Designing a minibinder against NusB

The target is NusB, a transcription antitermination protein from Pseudomonadota. The binding site is a largely helical surface with adjoining loops, offering both nonpolar and charged side chains. The binder is an 87-residue miniprotein that approaches it mainly through its first and third helices.

Target sequence: MGEQTVKNRNLKGGARSAARLGAVQALYQLEVADGSSPEAVAQEFLDHRLGKEIEGARYAKADRDFFRDLVIGASAERPTLDGYIAHALVKEWPLDRLETIVRAILRAGVYELRHRPDVPTNTIINEYVDVAHAFYQDDAPRFVNGVLDRLAKEIRPS

Starting binder sequence: PRSERDRRVTRREFEIFLRIFEFQKEFFLEDHRIRNEGAAFRFFRSLPERFRRLFRSLSPSMSRSEFFSELFSLMDREFRAFLRENR

Folding the sequences together gives this model.
């Protein structure tokens, strides 16, 4: 039960959680604004986000490689990710009717489900539901949870 | 069923942008170890009102993507300008 064990777990989880929040914001920007590549947007975020050391800081320094992977990878695979999401949505909720930040959350989540077998399924779902809570006080996080649950069953069969 | 060109920026979408700006500002201030927090506060204090003025004055001829491109460009330029002036 040493302090080392608690620090290591919290530090790693904090760094990836910050990376996920940042990646969702970058993906949002890429969709709503014209003119910048995923690489350029990712670099702008990295230049302005180094985070503080864990001591007393609200935010851990974001995992830079994980952030870059999420932004560039999800952007490169967007048609495939959208195909999965559209298939998981009910008939009356077409993908282009979702709010842009919800699409960004789902794209990042599906990308992680497809490409990060090292991250447990429930961790991925909970992390992106937490990102939804950063932006919403209504039922949107519950919606994200339901869609990601369906996607996880499809992408990560038992 | 209005076309995509008739799609207007909603207040909800603009509020999401304002929330993003607050996250980016917090990360920026922590990330660059800004020593003079008062100067940073004064420098960034007017940006939310500038964003609101852009939203209130949104031209019918400006597309949704042009509007958000302008917002993000303004934000990024102000962050960069602050770093240059406070190094």
């Amino acid at each position: 039960m040493g302090e080392q064990t608690v620090k290591n777990r919290n530090l790693k989880g904090g760094a990836r959680s910050a990376a996920r929040l940042g990646a969702v914001q970058a993906l949002y920007q890429l969709e709503v604004a014209d003119g910048s590549s995923p690489e350029a947007v990712a670099q702008e975020f990295l230049d302005h986000r180094l985070g503080k050391e864990i001591e007393g800081a609200r935010y851990a320094k974001a995992d830079r490689d994980f952030f870059r992977d999420l932004v560039i990878g999800a952007s490169a695979e967007r048609p495939t990710l959208d195909g999965y999401i559209a298939h998981a949505l009910v008939k009356e909720w077409p993908l282009d009717r979702l709010e842009t930040i919800v699409r960004a959350i789902l794209r990042a989540g599906v990308y992680e489900l497809r490409h990060r077998p090292d991250v447990p399924t429930n961790t991925i779902i909970n992390e992106y539901v937490d990102v939804a809570h950063a932006f919403y006080q209504d039922d949107a996080p519950r919606f994200v949870n339901g869609v990601l649950d369906r996607l996880a069953k499809e992408i990560r069969p038992s | 069923p209005r076309s995509e060109r008739d799609r207007r920026v909603t207040r909800r979408e603009f509020e999401i942008f304002l929330r993003i700006f607050e996250f980016q500002k917090e990360f920026f201030l922590e990330d660059h170890r800004i020593r003079n927090e008062g100067a940073a506060f004064r420098f960034f204090r007017s940006l939310p009102e500038r964003f609101r003025r852009l939203f209130r004055s949104l031209s019918p001829s400006m597309s949704r993507s042009e509007f958000f491109s302008e917002l993000f460009s303004l934000m990024d330029r102000e962050f960069r300008a602050f770093l240059r002036e406070n190094r």

All structures and effects on binding here are a model's presumably reasonable guesses, and none is measured.

In the starting complex, binder helix 1 lays Ile16, Ile20 and Phe23 across a patch formed by target Leu21, Gln25, Tyr28, Ile101 and Phe135. Helix 3 rests Phe68 and Phe72 against target Tyr28, Gln29 and Val32. Each variant is compared with the parent sequence, meaning the best design so far. Replacements always refer to the binder.

1. Ile16Tyr/Phe79Gln makes predicted affinity far lower, and the model cannot place the binder with confidence. In the parent, Ile16 of helix 1 nestles among target Tyr28, Ile101, Phe135 and Tyr136, while Phe79 of helix 3 has no consistent contact with the target. Tyrosine may be too long for a space that suits a compact, branched side chain. Exchanging phenylalanine for polar glutamine could also disturb the binder's own packing, so neither replacement can be blamed alone. The parent is kept.

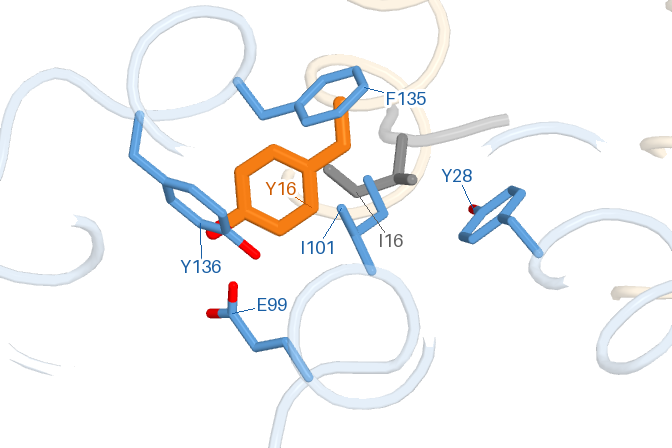
Ile16Tyr near target Tyr28, Ile101, Phe135 and Tyr136, with the old side chain in gray, the new one in orange and target residues in blue. Dashes in these pictures mark polar contacts in a single prediction; only those that persist from model to model count as bonds in the text.

2. With Phe72Tyr, the modelled interaction gets stronger. This helix 3 ring initially lies against target Tyr28 and Gln29, and as tyrosine it retains only Gln29. Elsewhere, binder His32 gains a hydrogen bond to target His48, and binder Arg64 loses one to target Thr100. A hydroxyl-bearing ring may suit the polar surroundings of Gln29, but no hydrogen bond from it appears, and the contacts do not clearly explain the gain. Tyr72 enters the parent sequence.

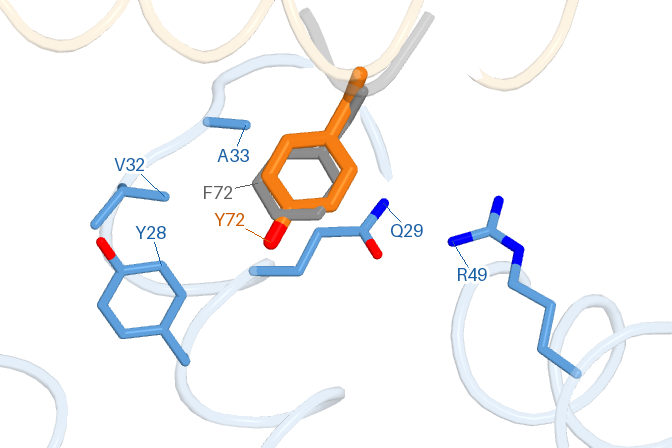
Phe72Tyr beside target Tyr28, Gln29, Val32 and Ala33.

3. Arg7Tyr/Ile16Leu is markedly inferior by the score. Arg7, in a loop, only grazes target Asp96, and tyrosine there finds no lasting partner. Leu16 keeps target Ile101 and Phe135 but loses Tyr28 and Tyr136. The salt bridge from binder Glu4 to target Arg103 also disappears, as do the contacts of binder Asp31 with target His48 and Arg49. Leucine matches isoleucine in size but branches farther from the backbone, which suggests that shape matters at position 16, although the loss of Arg7 may contribute. Neither replacement is retained.

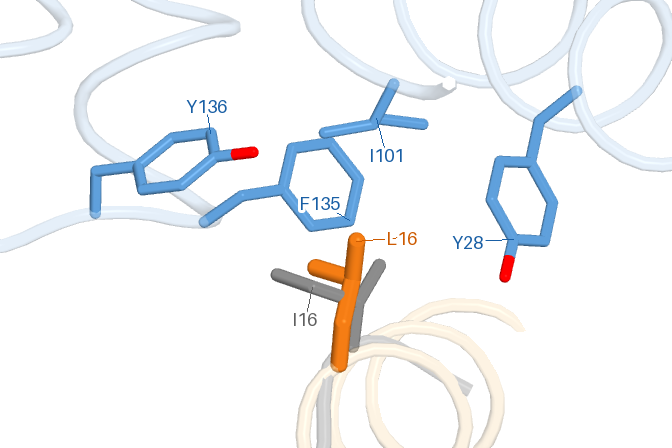
Ile16Leu among target Tyr28, Ile101, Phe135 and Tyr136.

4. Phe23Met leaves predicted affinity essentially unchanged. Phe23, in helix 1, touches target Asn10, Leu21, Ala134 and Phe135, and methionine preserves all but Asn10. On helix 3, Arg64 regains its hydrogen bond to target Thr100 and Phe68 reaches target Ala33. A flexible nonpolar chain apparently covers this patch about as well as a ring does. The parent keeps Phe23.

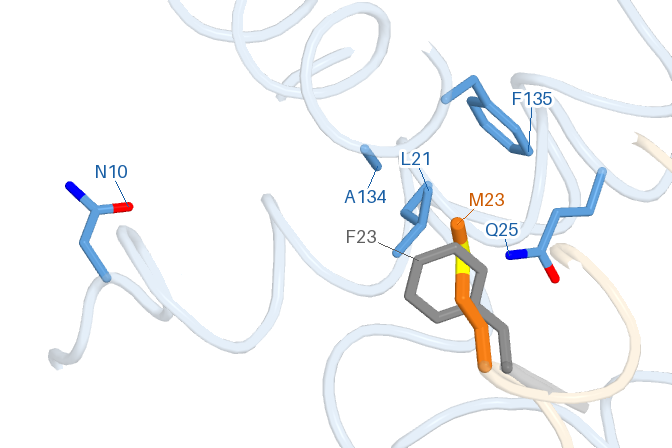
Phe23Met with target Asn10, Leu21, Ala134 and Phe135.

5. The modelled interaction gets much weaker with Arg12Met/Phe28Trp, both in helix 1. Arg12 lies along target Glu99 and Tyr136 and forms salt bridges with Glu99 and Asp138. Methionine still touches Glu99 but has no charge to offer either acid. Trp28 presses on target His48, which Phe28 only brushes, and the binder shifts position. Binder Glu13 gains hydrogen bonds to target Tyr28 and Thr100, while Ile16 loses target Tyr136 and Phe27 loses target Arg49. The missing salt bridges are a plausible cause, though the larger ring may share responsibility. The variant is discarded.

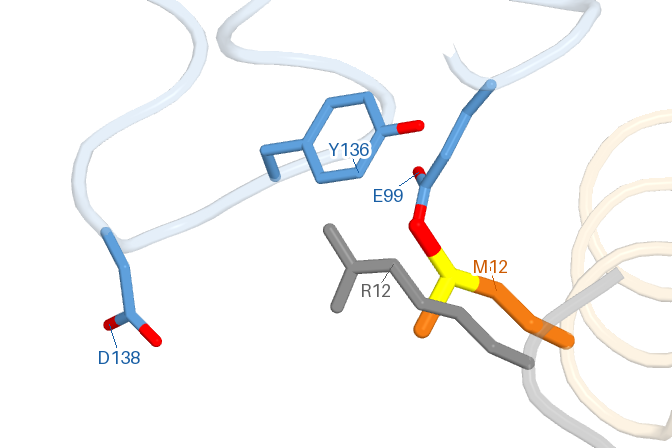
Arg12Met facing target Glu99, Tyr136 and Asp138.

6. Phe27Asp/Phe68Ile gives a far lower predicted affinity, with no reliable bound arrangement. In the parent, Phe27 of helix 1 covers target Leu21, Arg49, Leu50 and Gly51, and Phe68 of helix 3 rests on target Val32. Aspartate brings a charge near two leucines, where shedding its water may be costly, and isoleucine has less reach than the ring it replaces. Their separate effects are unknown, and the parent stands.

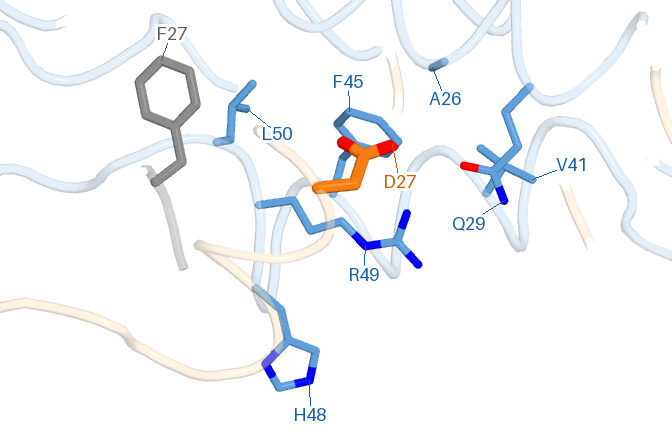
Phe27Asp, with the variant laid onto the earlier pose, near target Phe45, His48, Arg49 and Leu50.

7. Arg19Phe/Ser65Thr is also far inferior by the score, and its position on the target is uncertain. Arg19 of helix 1 normally leans on target Phe135, while Ser65 of helix 3 forms a hydrogen bond with target Asp34. A rigid ring may be unable to follow the surface as arginine's flexible chain does. Threonine keeps a hydroxyl, but its extra methyl group could hinder the bond to Asp34. Both explanations are tentative, and both replacements are dropped.

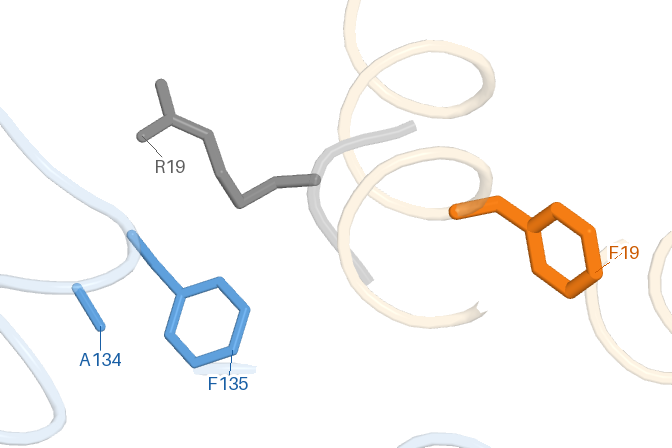
Arg19Phe, with the variant laid onto the earlier pose, beside target Ala134 and Phe135.

8. Gln24Trp makes the modelled interaction much weaker. Gln24, in helix 1, contacts target Phe45 and Arg49 and forms a hydrogen bond with the latter. Tryptophan retains only the packing against Arg49. Its neighbors suffer too: binder Phe27 loses target Leu21 and Arg49, and binder Asp31 loses target His48, although Arg64 recovers its bond to target Thr100. Positions 24 and 27 lie about one helical turn apart, so two large rings there may crowd each other. The parent keeps Gln24.

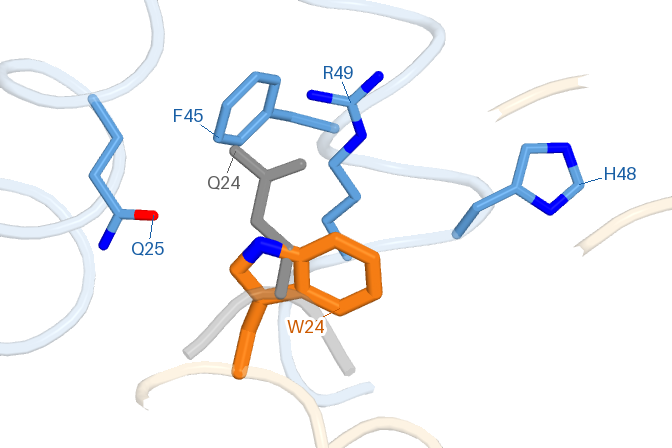
Gln24Trp near target Gln25, Phe45, His48 and Arg49.

9. For Ile16Tyr/Glu30Asn, predicted affinity is far lower, and no dependable pose emerges. Glu30 of helix 1 touches target Tyr59 in the parent, a contact that the shorter, neutral asparagine might miss. Tyr16 has now accompanied the same result with two different partners. This strengthens the inference that it fits poorly among the target's rings around Ile101, without isolating its effect. The parent is unchanged.

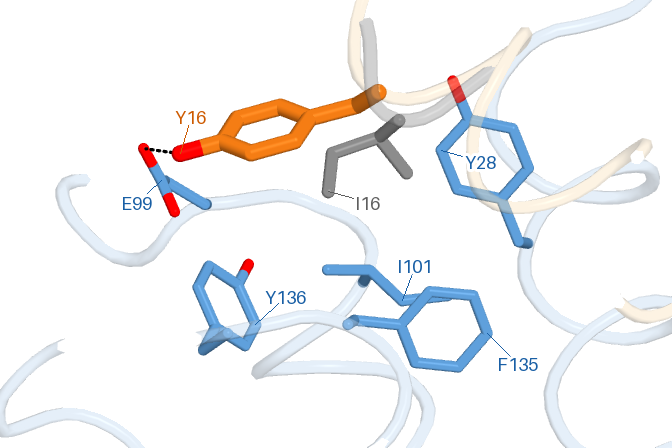
Ile16Tyr with target Tyr28, Glu99, Ile101, Phe135 and Tyr136.

10. Gln24Trp/Arg33Ile is greatly inferior by the score, again without a trustworthy model of the complex. The variant replaces the glutamine that bonds to target Arg49 and a loop arginine that lies against target Ile54. Isoleucine might seem a natural partner for another isoleucine, but it does not rescue Trp24, which still has Phe27 beside it. Neither replacement is carried forward.

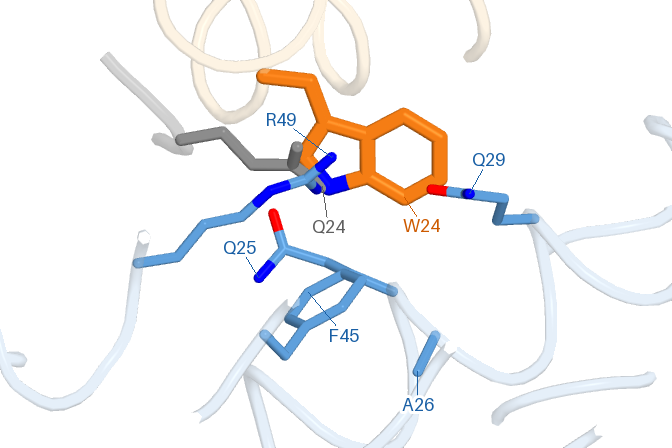
Gln24Trp among target Gln25, Gln29, Phe45 and Arg49.

11. With Gln24Trp/Phe27Thr, predicted affinity is higher. Trp24 gives up glutamine's contact with target Phe45 and its bond to Arg49, but it packs against Arg49 and donates a hydrogen bond to the backbone of target His48. Thr27 leaves target Leu21 and only skims residues 49 to 51. Binder Glu13 gains a backbone hydrogen bond with target Tyr28, Arg64 bonds to target Thr100, and Tyr72 reaches target Ala33, while Asp31 loses its contacts with target residues 48 to 50.

This variant differs from variant 8 only at position 27, so threonine is what turns a large predicted loss into a gain when Trp24 is present. The smaller side chain probably gives the indole room to settle. Both replacements join Tyr72 in the parent sequence.

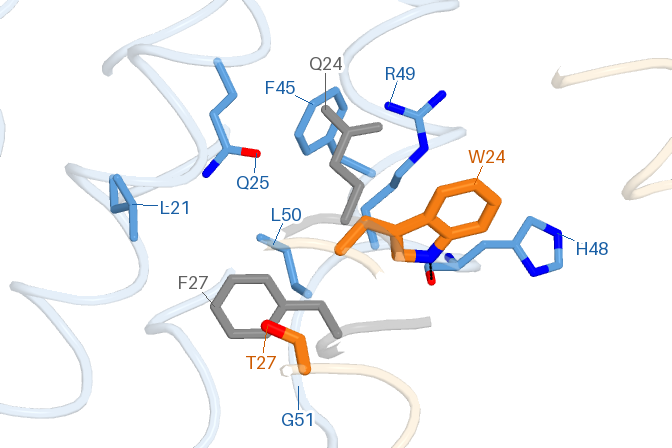
Gln24Trp/Phe27Thr against target Leu21, Phe45, His48, Arg49, Leu50 and Gly51.

12. Asp31Leu leaves the modelled interaction much weaker. In the current parent, this loop aspartate touches target Lys52 and accepts a hydrogen bond from its backbone. Leucine contacts Lys52 and His48 but cannot make that bond. Binder Trp24 also loses its hydrogen bond to target His48, and Phe79 loses contact with the same residue. Asp31 therefore seems to provide a polar anchor that nonpolar packing cannot replace, and it stays.

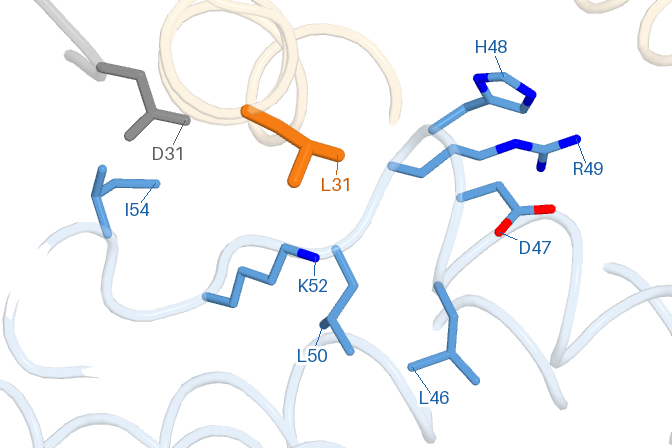
Asp31Leu, with the old binder laid onto the new pose, near target His48, Arg49, Leu50 and Lys52.

13. Predicted affinity is far lower for Phe17Val/Arg19Phe, and the model finds no convincing placement. Both positions are in helix 1. Phe17 only just reaches target Tyr28, whereas Arg19 lies on target Phe135 and now bonds to the backbone of Ala134. Phenylalanine cannot supply that bond, and the result agrees with variant 7. However, valine is smaller and less favorable in a helix than the residue it replaces, so it may also do harm. The parent is retained.

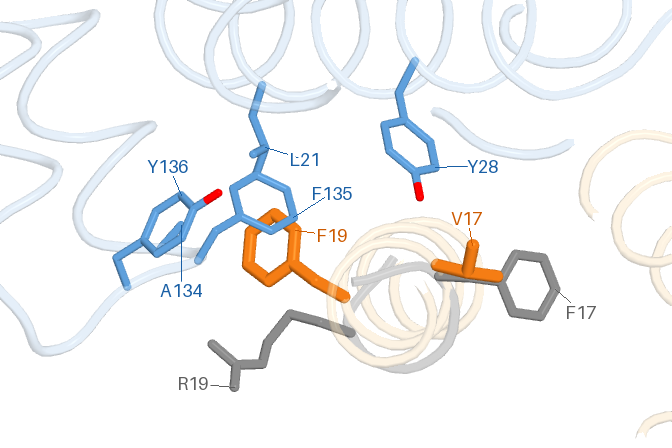
Phe17Val/Arg19Phe, with the variant laid onto the earlier pose, near target Tyr28, Ala134 and Phe135.

14. His32Tyr is about level with the parent by the score. The loop histidine has only a glancing contact with target Ile54, while tyrosine rests against target Lys52. An aromatic ring can lie along lysine's hydrocarbon chain, but this peripheral contact appears to add little. His32 remains.

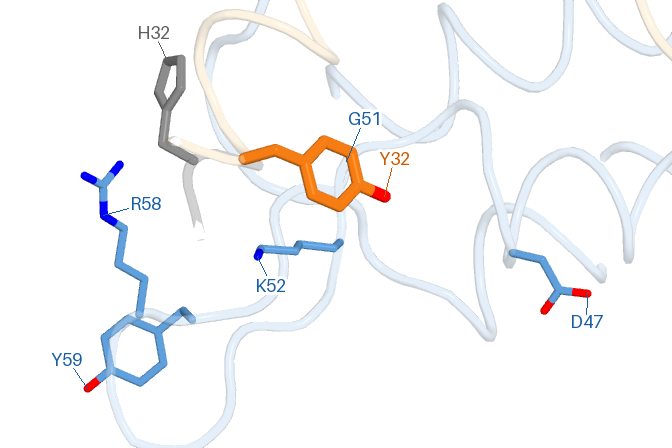
His32Tyr near target Gly51, Lys52, Arg58 and Tyr59.

15. Phe23Met/Met62Leu makes the modelled interaction stronger. Met23 meets the same target residues as Phe23 in this parent, namely Leu21, Ala134 and Phe135. Loop position 62 has no persistent target contact with either side chain, and the one new link is a hydrogen bond from binder Glu13 to target Thr100. Phe23Met alone was neutral in an earlier parent, so the gain could reflect Leu62 acting within the binder, methionine suiting its new neighbors, or both. The contacts do not settle the question. Both replacements are adopted.

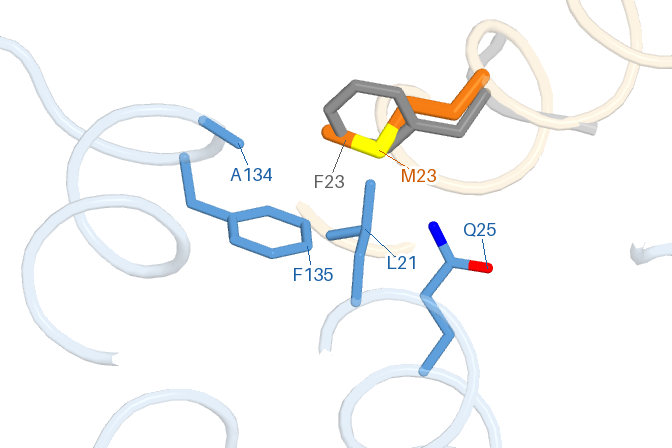
Phe23Met beside target Leu21, Gln25, Ala134 and Phe135.

16. His32Tyr/Ser57Glu has no appreciable effect on predicted affinity. Neither loop position 32 nor position 57 in helix 2 holds a contact with the target, before or after replacement. Binder Ser65 gains some packing against target Asp34, without evident benefit. Both sites seem tolerant of these side chains, and the parent is kept.

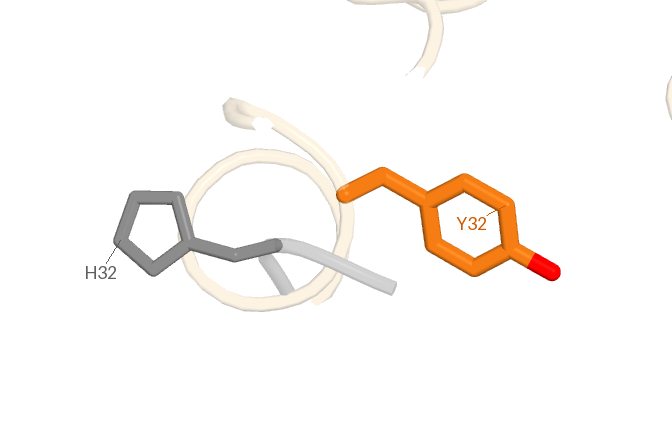
His32Tyr, with no target residue close enough to be drawn.

The best design is variant 15, which carries Phe23Met/Gln24Trp/Phe27Thr/Met62Leu/Phe72Tyr. Its predicted affinity is far higher than that of the starting binder, and its interface is modelled with confidence.

Final binder sequence: PRSERDRRVTRREFEIFLRIFEMWKETFLEDHRIRNEGAAFRFFRSLPERFRRLFRSLSPSLSRSEFFSELYSLMDREFRAFLRENR

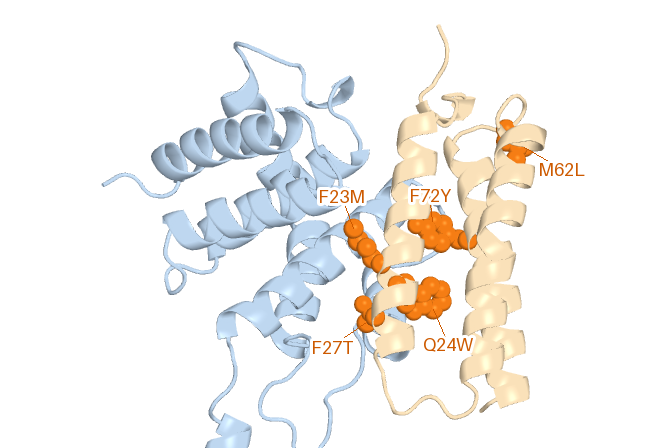
The whole final complex, with the target in pale blue, the binder in pale orange and side chains that differ from the start as orange spheres.

On this surface of NusB, the predictions favor a nonpolar stripe along binder helix 1. Ile16 and Ile20 meet target Tyr28 and Phe135, and methionine or phenylalanine at 23 covers target Leu21 and Ala134. Polar contacts flank the stripe: Arg12 pairs with target Glu99, Glu13 bonds to Tyr28 and Thr100, and Arg19 bonds to the backbone of Ala134. Near target His48 and Arg49, tryptophan at 24 is favored when small, neutral threonine occupies 27, with aspartate retained at 31. On helix 3, the favored design sets Phe68 and Tyr72 against target Gln29, Val32 and Ala33, places Phe79 on target His48, and pairs Asp76 and Arg80 with target Arg49 and Glu44, respectively.

The clearest things to avoid, according to the predictions, are Trp24 alongside Phe27 and leucine in place of Asp31. Tyrosine or leucine at 16, methionine at 12, phenylalanine at 19 and aspartate at 27 also appear unfavorable, though each is tested only alongside another replacement.